User: What chemical problem does this site pose for a binder?

Expert: The target is a class II aldolase/adducin N-terminal domain-containing protein from Candidatus Altarchaeota. The site mixes aromatic and aliphatic side chains with acids and bases, so a binder has to cover greasy surface while accommodating the charges around it. Every structure and outcome here reflects how a prediction model sees the interface, rather than a laboratory measurement.

User: The binder is a 64-residue minibinder, and these are the sequences.

Target: MAEEYVGRKFETEFVEGDPPHSEIVGEIISAGKALHAMGLTPENAGNISVRTENGLLITVGGVSKGELNPDDVVEVVDFNFSRVKAVGRKEPSSEVPMHWLIYQCYPMAKAVIHAHDMLAVDNADKLKLTAGVHSTKEMASYGTEDQAYQVVEALKHVQYAVIRGHGIVCMGESLDEALELIINVHKSLKK

Starting binder: MKIEIISDTSAKITFVDENGDNDVVLIFLFRDLEDGKLKIKVISLNLDPDDVDLKVYEFIVPEN

Predicted complex (target, then binder):
């Protein structure tokens, strides 16, 4: 097989850097546990990031978001097209393009959560009637530049977007705010 | 207008309105191609609620 279908569309260059702040890492781990307990990150789905002064701190790929260890959170300090620079030794999430572009476009965003809330995906048209919820216009493969562009567009003037056929993305001024928004939308659909 | 160098290969230009709120964000991504040319990708996000979709422009700069 020449190309992997799992969604990683970039190569990672590992660079030296300081270890991530333990408090922020602990918050990401706690958010992952909460999302996983709600069934929103089945298997290895989902990714959680926080803005840093050097870029963003994000969960690695291929691990359960309910069972994150501290070294499963890595800092991304650069992104372009097909290359990511990450501190440490573990591969960051394949969704780095989406997270990175959100942080560049939206200064208010201090945290970004992507989750597989399939109840939200299946009810995207109903959610269009909800203030503060947008959807991407088309389907796109996860981890692609096209998905990242559509997500950034969908987040104009809102903090929560449905990624058609895939999941949801939420940005917040804090990790707790982003998590609370996800929980509130999810709960609104359980009637 | 604010110009920011994000990295060795990326830059951002932000245009603000009269209130200091972001109006347009342009993100420039630079990539050296295998044949020595330079690819520049410009991502344009207009934050006006009654305005256009996000645009992506690509340019190839020939080798000098």

Each candidate carries one binder edit and is compared with the reference, the best design so far. What does D53L, in a loop, do?

Expert: It outperforms the starting design in silico by a wide margin and becomes the reference. D53 forms a salt bridge with the target's K137 but also sits against the like-charged E153. Leucine only grazes E153 and K156, so relief of repulsion is a likelier cause than new packing. The binder's third strand also settles differently: I27 and L29 lose contacts, while L26 meets the target's Q104.

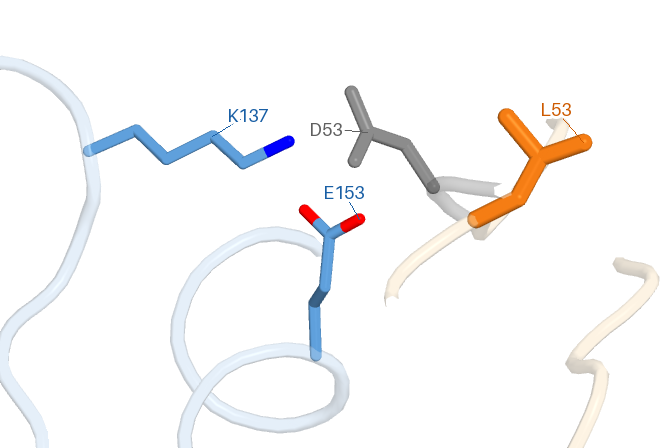
D53L beside K137 and E153, with the old side chain gray, the new one orange and target residues blue. The close-ups each come from a single predicted structure, whose polar contacts are dashed; the discussion ignores those that don't recur across predictions.

User: What about F28K, in the third strand?

Expert: This candidate underperforms badly in silico. F28 lies against the target's N80, F81 and L101, and with lysine there the model cannot place the binder reliably. A charge probably suits this largely nonpolar patch poorly.

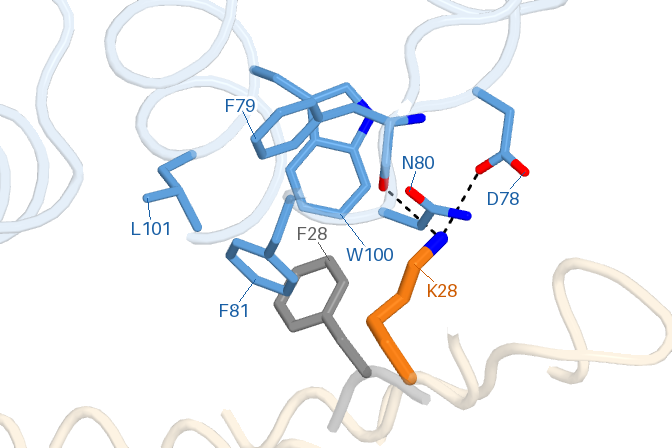
F28K with target residues D78, F79, N80, F81, W100 and L101.

User: And L53P?

Expert: It ties in silico, so leucine stays. Proline brushes the target's E153 and K156 just as lightly. That suggests the earlier gain comes from removing aspartate, rather than from anything particular to leucine.

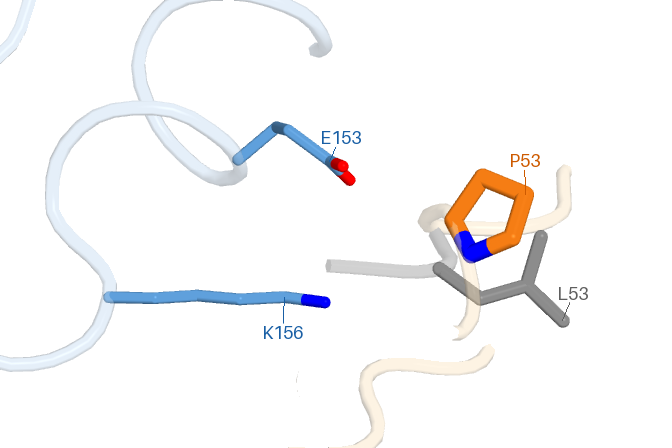
L53P near the target's E153 and K156.

User: How does F28Y fare?

Expert: In silico it matches the reference, which is kept. Tyrosine preserves the ring's contacts, touches the target's F79 and hydrogen-bonds to W100, while the binder's K12 loses a hydrogen bond to Q104. The patch appears to accept either ring.

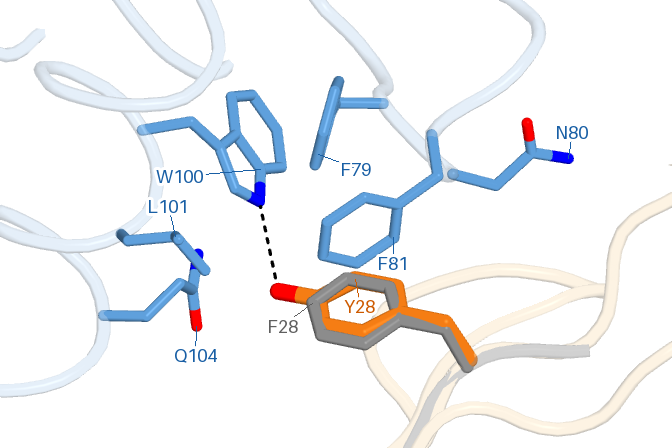
F28Y among target residues F79, N80, F81, W100, L101 and Q104.

User: What happens with V24N, on the same strand?

Expert: It underperforms in silico. Valine rests against the target's C105, whereas asparagine hydrogen-bonds to that residue's backbone. The new bond may not repay the cost of taking an amide out of water, and asparagine is also less suited to a strand.

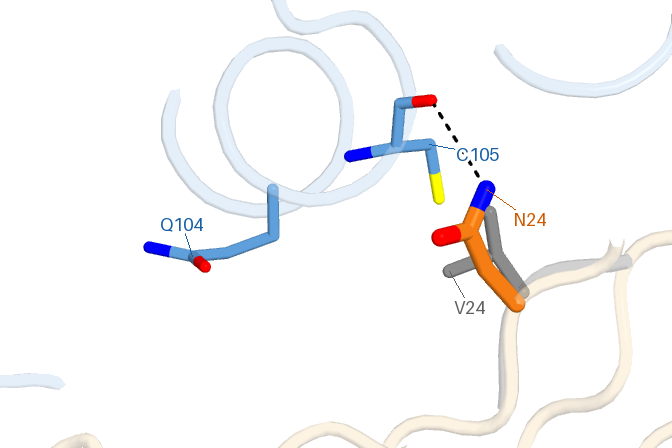
V24N beside the target's Q104 and C105.

User: And F28V?

Expert: The candidate underperforms by a long way in silico. Valine makes no lasting contact with the target, and the binder shifts, losing its T9 hydrogen bond to the target's R83 and its K12 and L26 contacts with Q104. Valine is nonpolar but presumably too short to replace the ring.

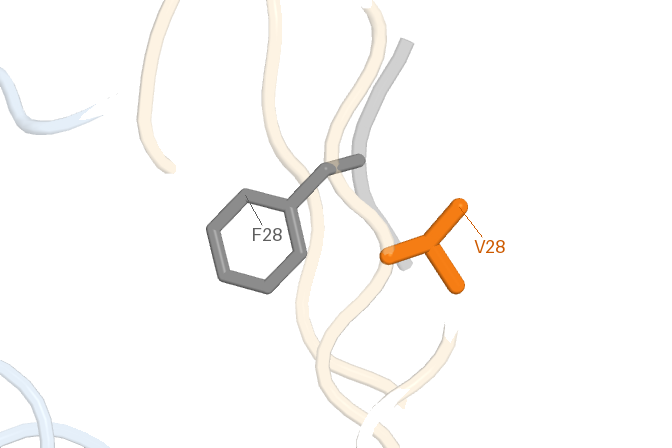
F28V, with the old binder overlaid on the new pose and no target residue near enough to draw.

User: What does the loop edit P49D do?

Expert: It outperforms the reference in silico and is carried forward alongside D53L. Proline leans on the target's H157. Aspartate instead makes a backbone hydrogen bond to K156, and the binder's D50 gains a hydrogen bond to H157. Replacing the rigid proline plausibly lets the loop fit this edge better; no salt bridge from D49 appears.

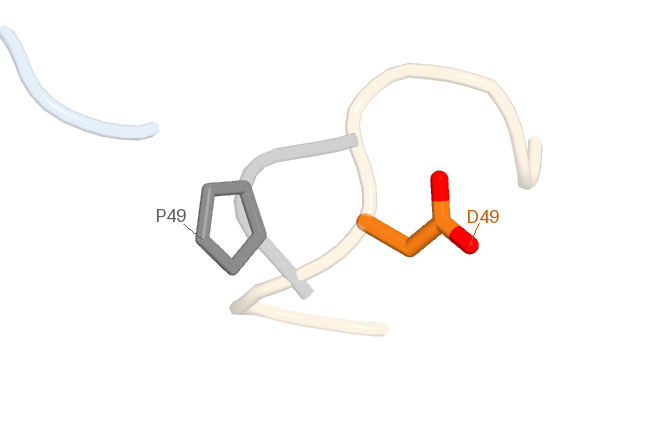
P49D, with the old binder overlaid on the new pose and no target residue within drawing range.

User: How about V52D, further along that loop?

Expert: It draws level in silico and is not adopted. Position 52 hydrogen-bonds to the target's K156 through the backbone, which aspartate does as readily as valine.

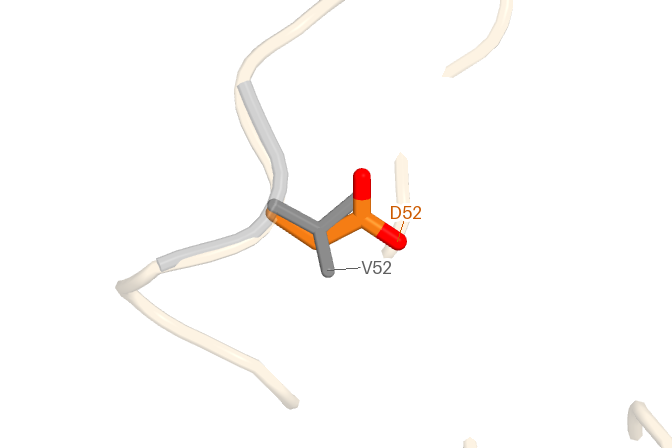
V52D, with no target residue close enough to show.

User: And V52A?

Expert: The in silico result is essentially unchanged, so valine remains. The backbone bond to the target's K156 survives the smaller side chain, implying that valine's bulk contributes little.

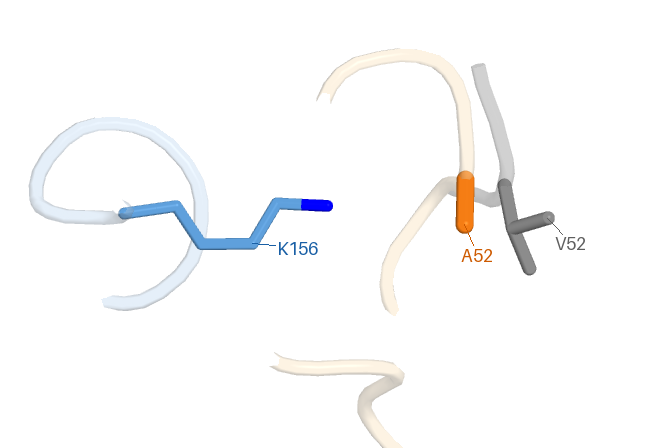
V52A near the target's K156.

User: What about L45I, in the fourth strand?

Expert: It performs on a par with the reference in silico and is left out. Leucine touches the target's C105 and K156; isoleucine keeps K156 and trades C105 for V152. The binder's L53 and L54 stop resting against E153, without evident cost.

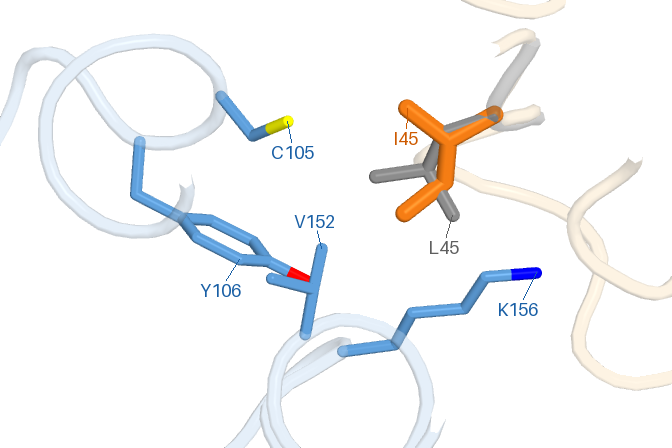
L45I with target residues C105, Y106, V152 and K156.

User: And N46I, next door?

Expert: This one underperforms in silico. N46 makes a backbone hydrogen bond to the target's K156, while isoleucine has no persistent contact. The binder's L47 and D48 pick up K156 as L45 loses it. Since isoleucine has the same backbone atoms, its branched side chain may be changing the local shape.

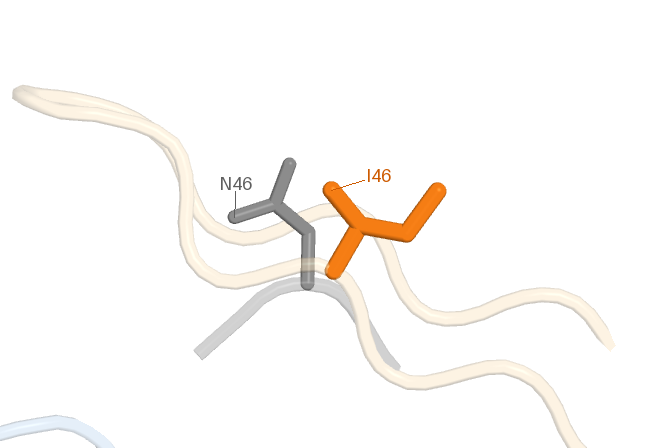
N46I, with no target residue near enough to appear.

User: What comes of L54Y, in the loop before the fifth strand?

Expert: It ties in silico, leaving the reference as it is. Both residues touch the target's Y149 and E153 and keep a backbone hydrogen bond to E153. Tyrosine exchanges V152 for Q150, so this helical surface seems to accommodate either large side chain.

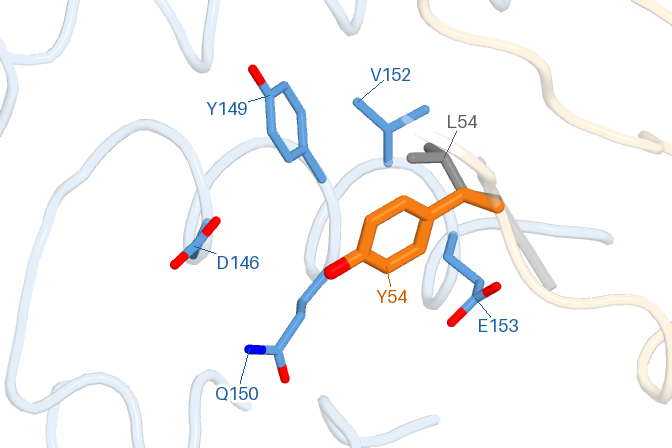
L54Y beside target residues D146, Y149, Q150, V152 and E153.

User: How does the charge reversal E58K, in the fifth strand, do?

Expert: It holds even in silico, and glutamate stays. The salt bridge from E58 to the target's R8 disappears, as does the one from the binder's D32, and lysine finds no stable partner. These pairs may be too exposed to water to contribute much.

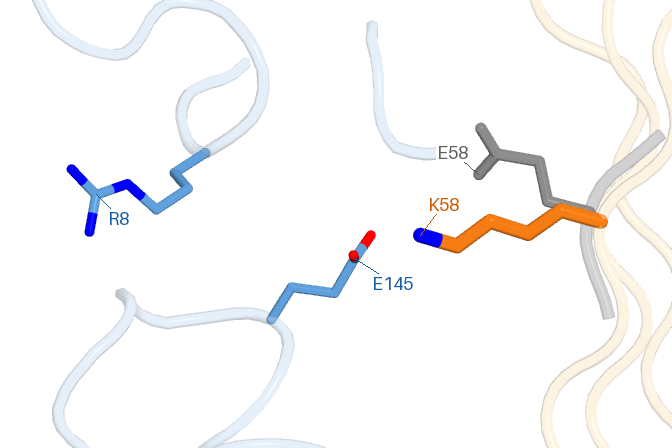
E58K with the target's R8 and E145.

User: And V52I?

Expert: In silico it neither outperforms nor underperforms, so it is set aside. Isoleucine retains the backbone bond to the target's K156, like every residue tried here.

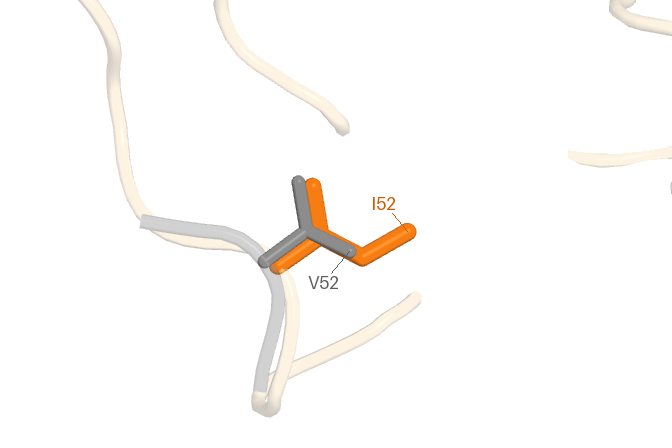
V52I, with no target residue within drawing distance.

User: What about D50E, in the same loop?

Expert: It matches the reference in silico without replacing it. Aspartate hydrogen-bonds to the target's H157, while the longer glutamate simply lies against it. That particular hydrogen bond therefore looks dispensable.

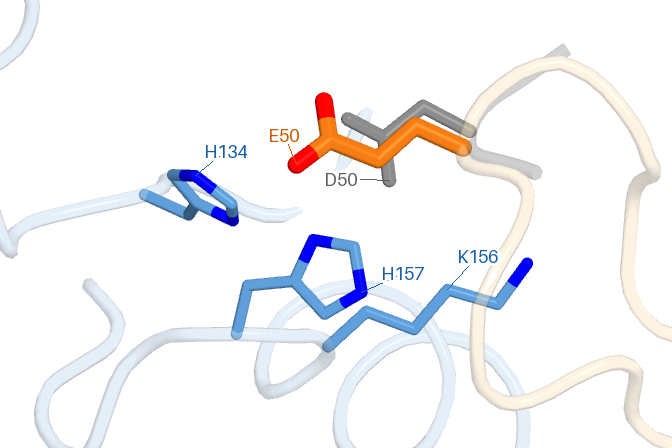
D50E near target residues H134, K156 and H157.

User: What does L45F do?

Expert: The candidate is level in silico, and leucine is retained. Phenylalanine keeps the target's C105 and K156 and reaches Y106 and V152, but the binder's V24 loses C105. The ring may redistribute the packing more than improve it.

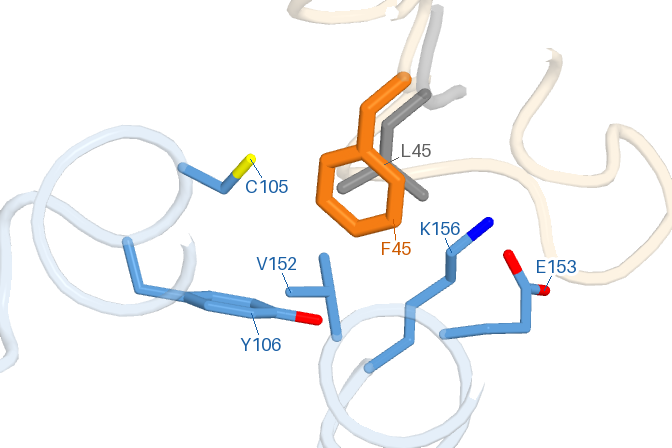
L45F among target residues C105, Y106, V152, E153 and K156.

User: And F28L?

Expert: It underperforms heavily in silico. In this reference F28 touches the target's F79, N80, F81 and L101, and leucine holds none of them consistently. The binder's T9, V24 and F30 lose contacts too. With lysine, valine and leucine all costly and tyrosine tolerated, the patch appears to need a flat aromatic ring.

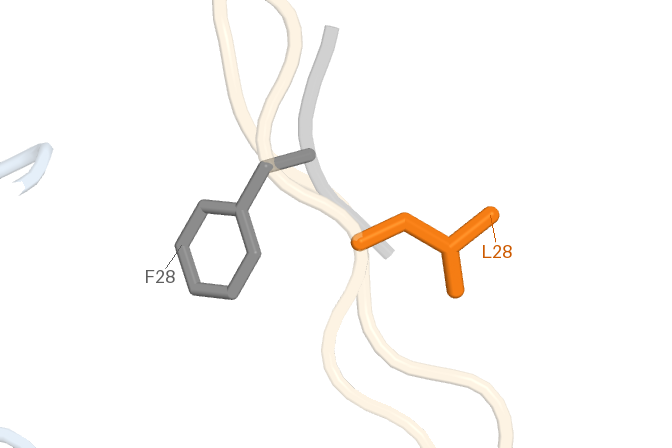
F28L, with the old binder overlaid on the new pose and no target residue close enough to draw.

User: Which design comes out best overall?

Expert: The one carrying D53L and P49D. It far outperforms the starting design in silico, and its interface is predicted with confidence, though real binding is unknown.

Final binder: MKIEIISDTSAKITFVDENGDNDVVLIFLFRDLEDGKLKIKVISLNLDDDDVLLKVYEFIVPEN

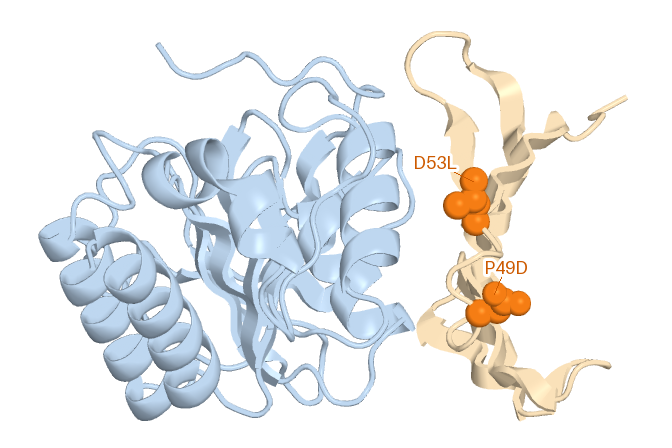
The final complex, with the target pale blue, the binder pale orange and the side chains that differ from the start as orange spheres.

User: So what does this target want from a binder?

Expert: The predictions favor an aromatic ring, phenylalanine or tyrosine, at binder position 28, against the target's F79, N80, F81 and L101. They also favor valine over asparagine at 24, near C105. Binder positions 45 and 54 accept several large hydrophobic side chains along the surface formed by the target's C105, Y149 and V152. The binder's F30 and I43 add contact with F81, but no edit tests them.

At the target's K156, the modelled hydrogen bonds run through the backbone, so loop shape probably matters most. The predictions prefer asparagine to isoleucine at binder position 46 and aspartate to proline at 49, while 52 tolerates varied side chains. Position 53 does better uncharged, as leucine or proline.

The things to avoid, on these predictions, are a nonaromatic residue at 28, an aspartate at 53 crowding the target's E153, and the assumption that an extra hydrogen bond or salt bridge must improve a design.